The target was the catalytic chain of ferredoxin-thioredoxin reductase, an iron-sulfur enzyme that passes electrons from ferredoxin to thioredoxins. Its binding site consisted mostly of loops, with acidic side chains around a small hydrophobic patch.

Target sequence: MRKFSETYAKNTDTYFCADLSITAVVIEGLAKHKDELGAPLCPCRHYEDKKAEVAAAYWNCPCVPMRERKECHCMLFLTPENDFAGDKQEISAEEIRSTTNQYV

Starting antibody Fv: VH: QVQLVESGGGVVQPGRSLRLSCAASGFTIGDANMHWVRQAPGKGLEWVAVIFAKTDDTYSVDSVKGRFTISRDNSKNTLFLQMNSLRAEDTAVYYCAKLKYKKRRSSGEGVWGQGTTVTVSS VL: QSVLTQPPSVSAAPGQKVTISCSGSSSNIRTFGASWYQQLPGTAPKLLIYDSSERASGIPDRFSGSKSGTSTTLGITGLQTGDEADYYCGTLDASLKAVVFGGGTKLTVL

A model of the two together, with the target as the first chain:
């Protein structure tokens, strides 16, 4: 999910959050959902039935709101005008590990 | 000149609805991140909601989620706050604001309206 | 309580200097810096400082801002009686997906 997120940000002219700990947690959550559910279902929403949402595909990353309107509820992909946007489109594997290990 | 003018405040009973308006002049409202901030009598500032420039993405404070909706009409250069299921604790002056945080990519000044008063009382 | 912590009041004599602190966290002030607002009695807030240290247009240089780690400070020198107001710090918080304000500081010029 890290490489996908970097590529998608660059292709859509969007940026990771200025707080890269948000970026790291969301990338890890997407990876966990891909492993457990077979698709990268958005990790930032509550679902009554995750398997039904995966089948509907609306919230599978990149979700329909993001693809259509550049609206990311996880703050993973932010337009440059968004005040939460940082200046980076890259995040290292080390940055992800150091952040998400704090939540184990 | 850059100006924000709120309207639509009033006295209402709990459980009722109000719609606040904020007319912008001197800039294009759809190009700015626009906020509602409220202040209860004798209290500090509390942020309520934002709608982001060029998208319809929004965030709001937890206490108003599901009850308040921020929106805009770019053809009228106007920001709105739809307030449903009003409670006594929503009593406040409501400010429309263009908040400024970063020096870079700032297209203008931070600006606040004069506020409109909402009183929720039986 | 407020996500950002400010002293409830400060006071100093005309001509003196005062500082107002604002304590936050890595999810807000450290990452995003802060803005400072003045609210004169009965009026809307006015932007003084943005991006931690940048003065808004028309704000005299006796107002200053700084950031250190998770805290920000508003400095006011040459105090005038017209500076009596409430002062708020504000910033973005990524974990809350919100704008957050301090509880405010009442400045009295005695």
């Amino acid at each position: 999910m890290r490489k996908f997120s970097e590529t998608y940000a660059k292709n859509t002219d969007t940026y990771f959050c200025a707080d890269l700990s948000i970026t790291a947690v969301v990338i890890e959550g997407l990876a966990k959902h891909k492993d457990e559910l077979g698709a990268p279902l958005c990790p930032c929403r509550h679902y009554e039935d995750k398997k039904a949402e995966v089948a509907a595909a609306y919230w599978n990353c990149p979700c329909v709101p993001m693809r259509e309107r550049k609206e990311c509820h996880c703050m993973l992909f932010l337009t440059p005008e968004n005040d939460f946007a940082g200046d980076k489109q890259e995040i290292s594997a080390e940055e992800i590990r150091s952040t998400t290990n704090q939540y184990v | 000149q850059v100006q924000l003018v709120e309207s639509g405040g009033g006295v209402v009973q709990p459980g009722r609805s109000l719609r606040l308006s904020c007319a912008a002049s001197g800039f294009t409202i759809g190009d700015a991140n626009m906020h509602w901030v409220r202040q209860a009598p004798g209290k500090g500032l509390e942020w309520v909601a934002v709608i982001f420039a060029k998208t319809d993405d929004t965030y709001s404070v937890d206490s108003v989620k599901g009850r308040f909706t921020i929106s805009r009409d770019n053809s009228k250069n106007t920001l709105f706050l739809q307030m449903n299921s009003l409670r006594a604790e929503d009593t406040a002056v409501y400010y429309c604001a263009k908040l400024k945080y970063k020096k870079r990519r700032s297209s203008g000044e931070g600006v606040w309206g004069q506020g409109t008063t909402v009183t929720v009382s039986s | 309580q407020s996500v950002l912590t400010q002293p409830p009041s400060v006071s100093a004599a005309p001509g003196q200097k005062v500082t107002i602190s604002c304590s936050g966290s890595s999810s807000n002030i450290r990452t995003f810096g802060a803005s400072w607002y003045q609210q004169l009695p009965g009026t809307a807030p006015k932007l003084l400082i943005y991006d931690s240290s940048e003065r808004a247009s028309g704000i005299p240089d006796r107002f200053s801002g700084s950031k250190s780690g998770t805290s920000t400070t508003l400095g006011i020198t040459g105090l005038q009686t017209g500076d009596e107001a409430d002062y708020y710090c504000g910033t973005l918080d990524a974990s809350l997906k919100a704008v957050v304000f301090g509880g405010g500081t009442k400045l009295t010029v005695l």

Numbering is sequential along each chain and follows no antibody scheme. Binder residues are marked VH or VL, and unmarked residues belong to the target. Every structure here was predicted and every outcome computed from those predictions, with nothing measured.

In the starting model, F84 was surrounded by VH F52, VH Y59, VL F32 and VL L92. VH N33 hydrogen-bonded to D83 and the E81 backbone, while VL K97 bonded to the H73 backbone and lay against M75. Each variant was built on the best design so far, called the template, and compared with it.

VH D56G with VL F32L was inferior by the score. The glycine gave up only a marginal contact with E71. The leucine still met A18 and F84, but VL T31 lost A18 and VH A53 lost E81. Leucine may have filled the space less well than a flat ring, although the two substitutions were not separated.

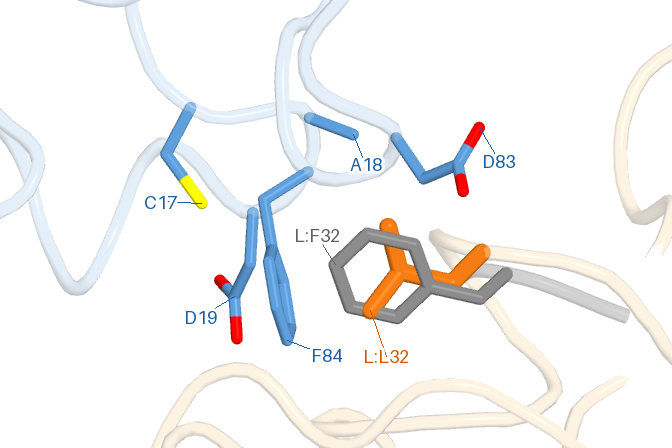
VL F32L beside A18, D19 and F84, with the old side chain gray, the new one orange and target residues blue. The close-ups each come from a single predicted structure, whose polar contacts are dashed; the text follows the consensus of the predictions, so the two can differ.

VH F52P paired with VL A94I was expected to hurt. The isoleucine reached C17, M75 and F84, keeping I22 and leaving D19, but the proline lost the phenylalanine's contacts with N82 and F84. Uncovering that side of the patch plausibly cost more than the added packing returned.

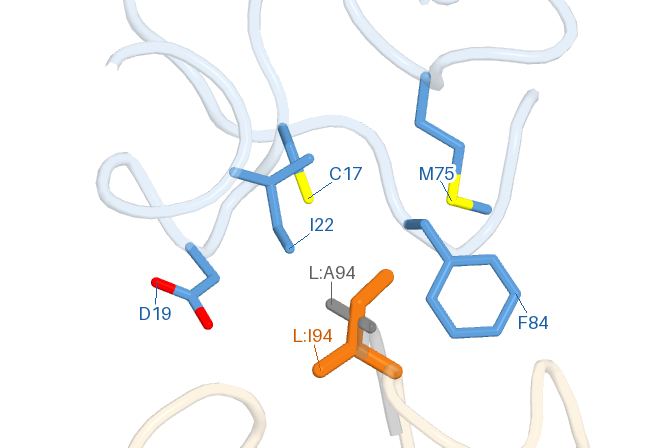
VL A94I among C17, I22, M75 and F84.

VH D57H alone left the score essentially unchanged. Histidine removed a negative charge close to E71, kept that contact, and added packing and a backbone hydrogen bond at C72. These contacts looked favorable and did not explain the flat result.

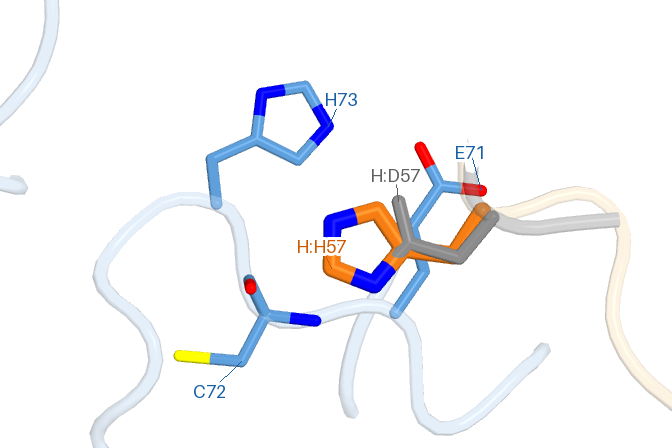
VH D57H next to E71, C72 and H73.

A variant combining VL F32V and VL K97H was far inferior by the score. It could not be placed reliably on the target, so its contacts were unknown. The substitutions had removed both the ring against A18 and F84 and the long side chain that reached the H73 backbone, and either loss could have mattered.

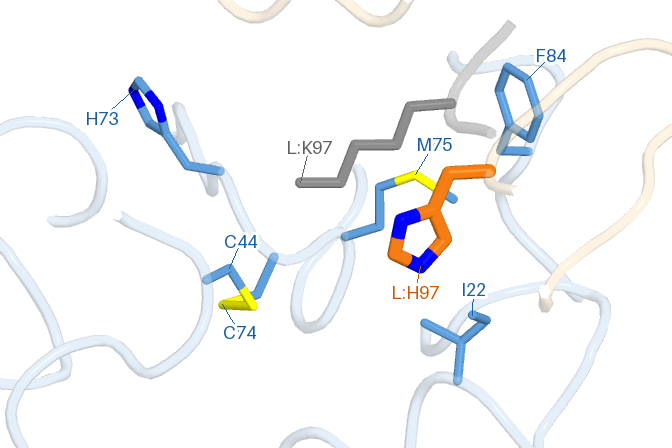
VL K97H shown with H73, C74, M75 and F84.

VH K54H with VL T31V came out about level with the template. Histidine stayed against E81 and valine against A18 and D19, though VH A53 slipped off E81. Neither the lysine's charge nor the threonine's hydroxyl appeared essential here.

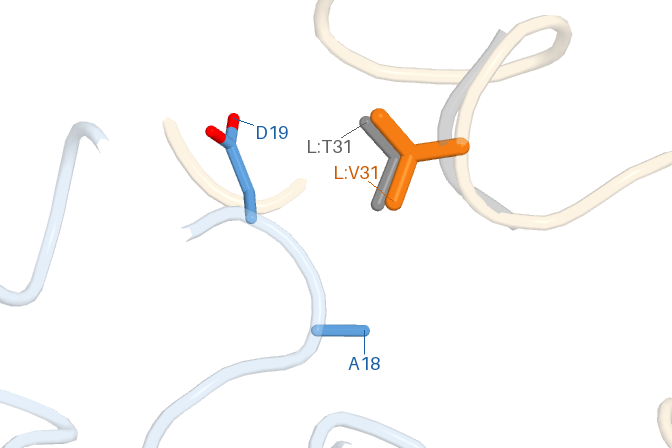
VL T31V beside A18 and D19.

VL S26Y was expected to make little difference. Serine and tyrosine both only grazed D19, suggesting that the position lay too far out for a larger side chain to be useful. VH A53 again lost E81 without an evident penalty.

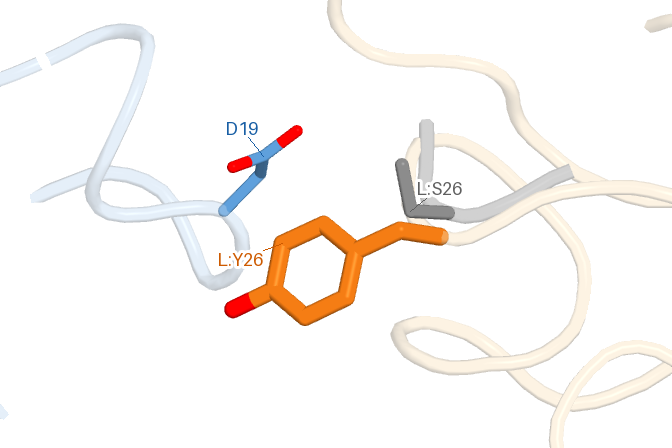
VL S26Y near D19.

VH Y101L together with VH K102R was superior by the score, and both entered the template. VH position 101 remained at the fringe of D83. The lysine had made no lasting contact, whereas the arginine hydrogen-bonded to the backbones of D83 and A85. VH R105 also engaged those residues, and the VH D56 backbone bonded to E71. Arginine's guanidinium group can donate to several exposed loop carbonyls at once, which made it the likelier contributor, though it was never tested alone.

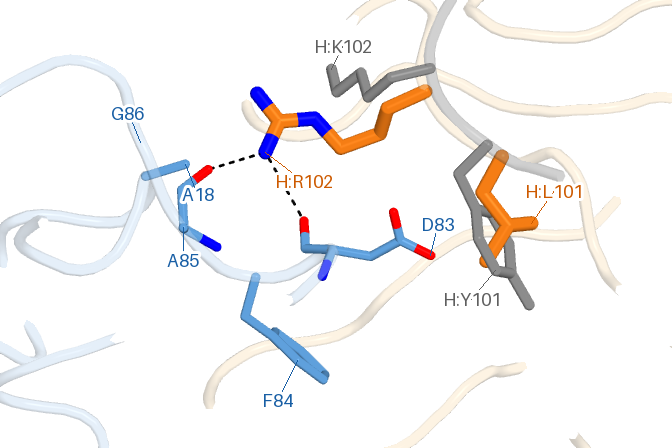
VH K102R and VH Y101L near D83, F84, A85 and G86.

On this template, VH R105M was neutral by the score. Methionine surrendered a salt bridge to D87, packing against D83 and A85, and hydrogen bonds to the backbones of P80, A85 and G86. However, VH R104 picked up the P80 backbone and A85, so a neighboring arginine may have covered for the loss.

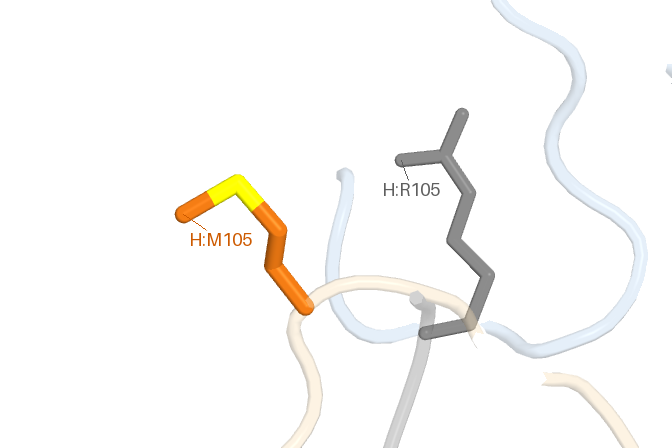
VH R105M, with the old binder laid onto the new pose and no target residue close enough to draw.

VH D57E plus VL F32Y was expected to help, and the pair was carried forward. Glutamate rested against E71 as aspartate had. Tyrosine preserved the ring's contacts with A18 and F84 and added a hydrogen bond to the F84 backbone, a plausible source of the gain. Elsewhere, VH Y59 gained a bond to N82, while VH K54 lost a salt bridge to E81 and VH D56 lost its bond to E71.

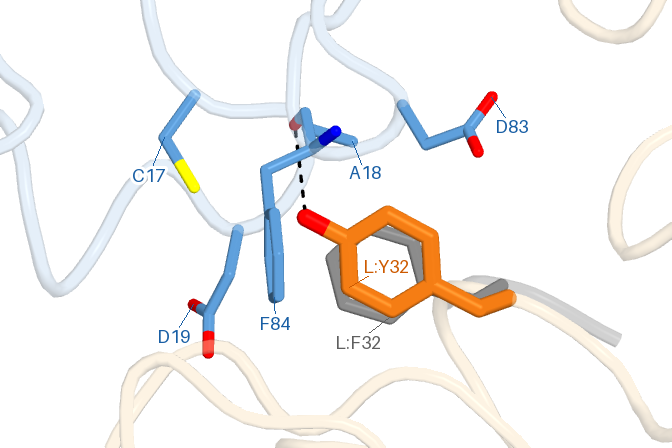
VL F32Y beside A18, D83 and F84.

Combining VH Y59T with the reversion VL Y32F gave a variant inferior by the score. Threonine no longer reached N82 or F84, and phenylalanine kept its packing but lacked the hydroxyl for the F84 backbone. Each substitution removed an interaction with F84, so both may have contributed.

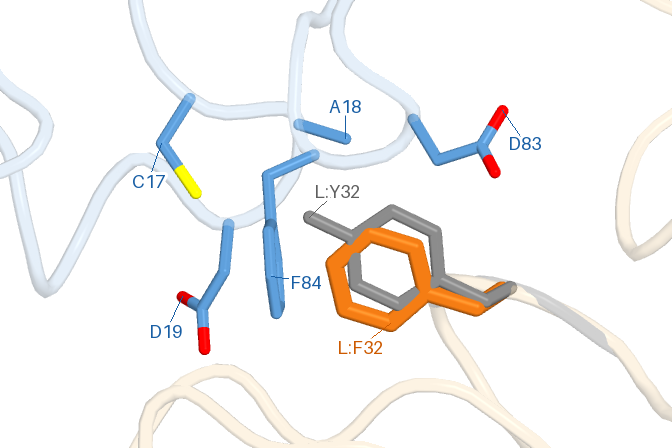
VL Y32F beside A18, D83 and F84.

VH K54N with VL K97F was expected to hurt badly. Asparagine kept only a faint contact with E81. Phenylalanine lay against C74 and M75 but could not replace the lysine's hydrogen bond to the H73 backbone, and the VH D56 charge now sat close to E71. Since VH position 54 had tolerated histidine, and both variants lacking VL K97 had fallen steeply, losing that lysine was the stronger suspect.

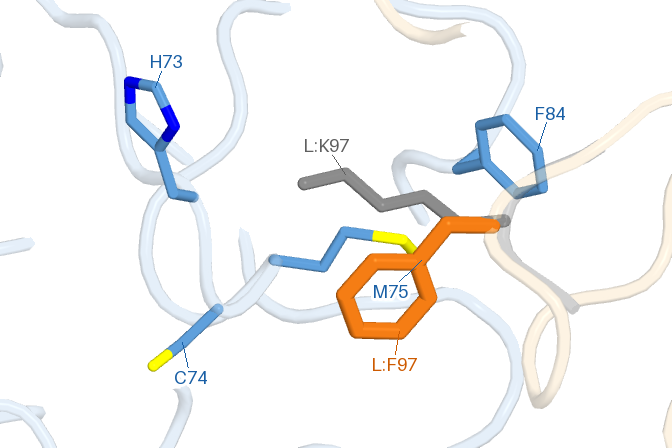
VL K97F near H73, C74 and M75.

The variant carrying VH F52G and VL L92V was inferior by the score. Glycine left no side chain to meet N82 and F84, and the shorter valine kept F84 but lost D83. Thinner packing around this loop probably outweighed the return of the salt bridge between VH K54 and E81.

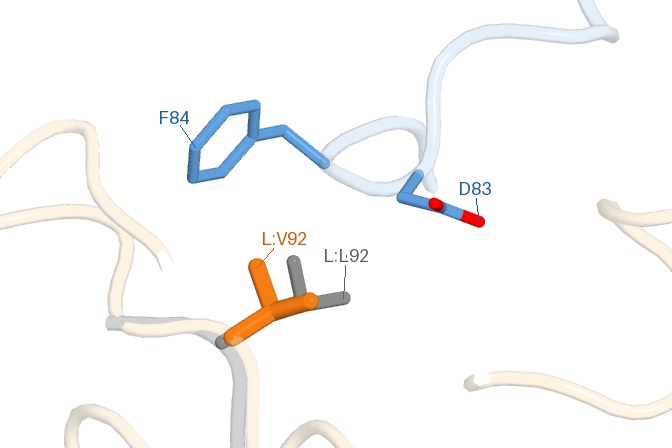
VL L92V next to D83 and F84.

VL Y32H, tested by itself, was expected to hurt. Histidine only skimmed A18, D19 and F84, and the bond to the F84 backbone disappeared. VH Y59 also lost its bond to N82, although VH E57 gained one to H73. The smaller, more polar ring apparently could not supply tyrosine's combination of packing and reach.

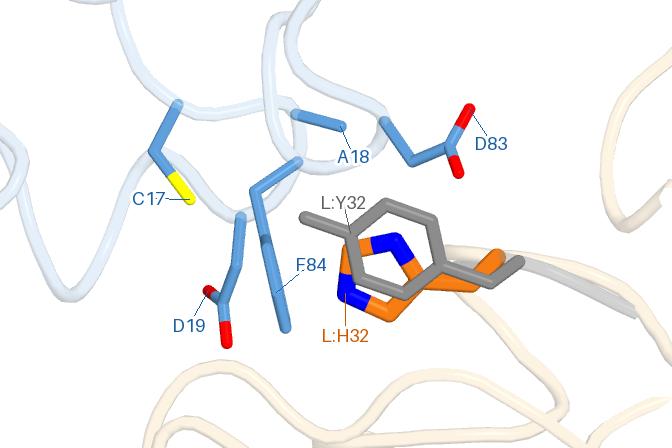
VL Y32H beside A18, D19 and F84.

VH F52L with VL D93K scored about the same as the template, which was kept. Leucine held N82 but lost F84, while VL A94 shifted from D19 to F84. VL position 93 hardly engaged F84 with either charge. Set against proline and glycine, leucine suggested that hydrophobic bulk could suffice at VH position 52, though all three came with a second substitution.

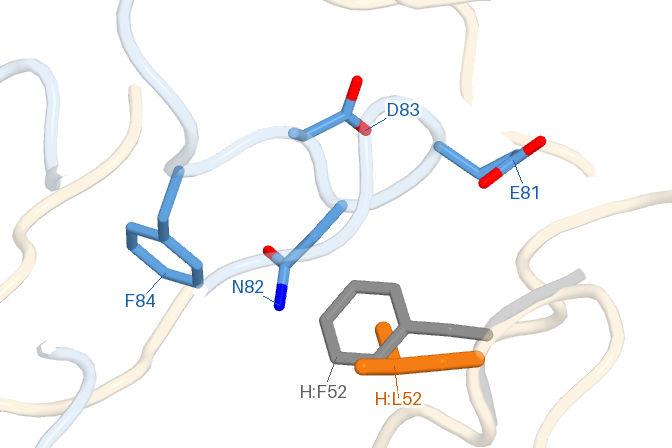
VH F52L near E81, N82 and F84.

Together, VH N33V and VH R105K were inferior by the score. Valine could not reproduce the asparagine's hydrogen bonds to D83 and the E81 backbone. Lysine kept the bond to the P80 backbone but lost G86 and the D87 salt bridge. Because an earlier template had tolerated methionine at VH position 105, the missing asparagine was the more likely cause.

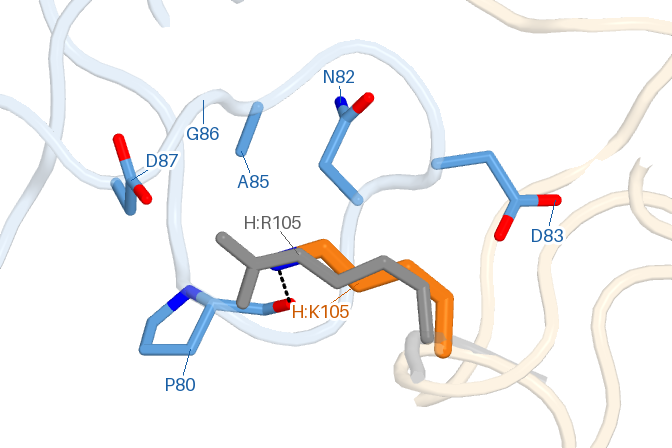
VH R105K among P80, D83, A85 and D87.

The single substitution VH E57L was expected to help and was adopted. Glutamate had contacted only E71, whereas leucine lay against both E71 and H73. The VH K54 salt bridge to E81 and the VH D56 backbone bond to E71 returned, although the VH D56 charge again approached E71, VH Y59 lost its N82 bond and VL A94 left D19. Histidine had removed the charge at VH position 57 without benefit on the starting template, so leucine's nonpolar fit probably mattered beyond any relief of repulsion.

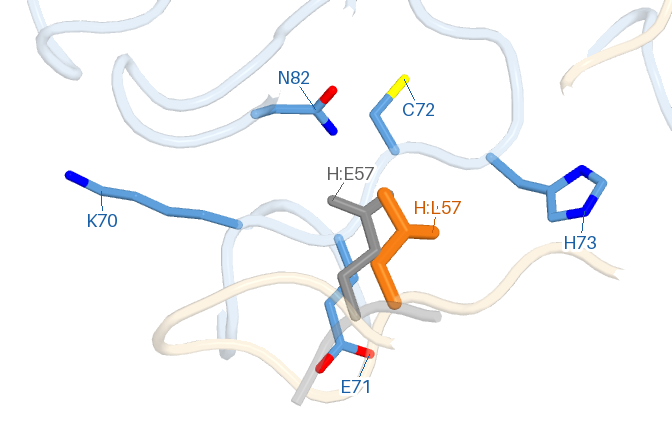
VH E57L beside E71, C72 and H73.

That variant was the best overall and far superior to the start by the score. It differed from the start by VH D57L, VH Y101L, VH K102R and VL F32Y, and its interface was predicted with confidence.

Final design: VH: QVQLVESGGGVVQPGRSLRLSCAASGFTIGDANMHWVRQAPGKGLEWVAVIFAKTDLTYSVDSVKGRFTISRDNSKNTLFLQMNSLRAEDTAVYYCAKLKLRKRRSSGEGVWGQGTTVTVSS VL: QSVLTQPPSVSAAPGQKVTISCSGSSSNIRTYGASWYQQLPGTAPKLLIYDSSERASGIPDRFSGSKSGTSTTLGITGLQTGDEADYYCGTLDASLKAVVFGGGTKLTVL

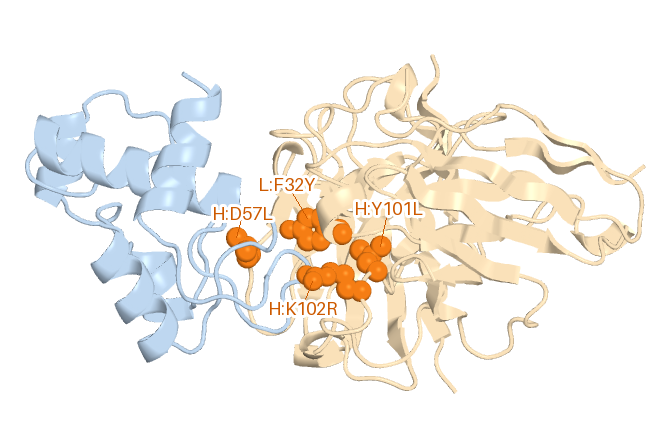
The whole final complex, with the target pale blue, the binder pale orange and the side chains that differ from the start as orange spheres.

For this target, the predictions favored a binder that enclosed F84 and offered hydrogen bonds to exposed loop backbone. The enclosure came from tyrosines at VL 32 and VH 59, leucine at VL 92 and a bulky hydrophobic residue at VH 52. The backbone was held by VL K97 at H73, VH N33 at E81, VH R102 at D83 and A85, and VL Y32 at F84. Leucine suited VH 57 beside E71 and H73, while VH R104 and VH R105 paired with D87, the latter arginine appearing replaceable.

The preferences for VL Y32 and VH L57 were the best isolated, and the rest leaned mostly on paired substitutions. With that caveat, the predictions argued against markedly shrinking the side chains around F84, putting a nonpolar residue at VH 33 and, above all, exchanging VL K97 for an aromatic side chain.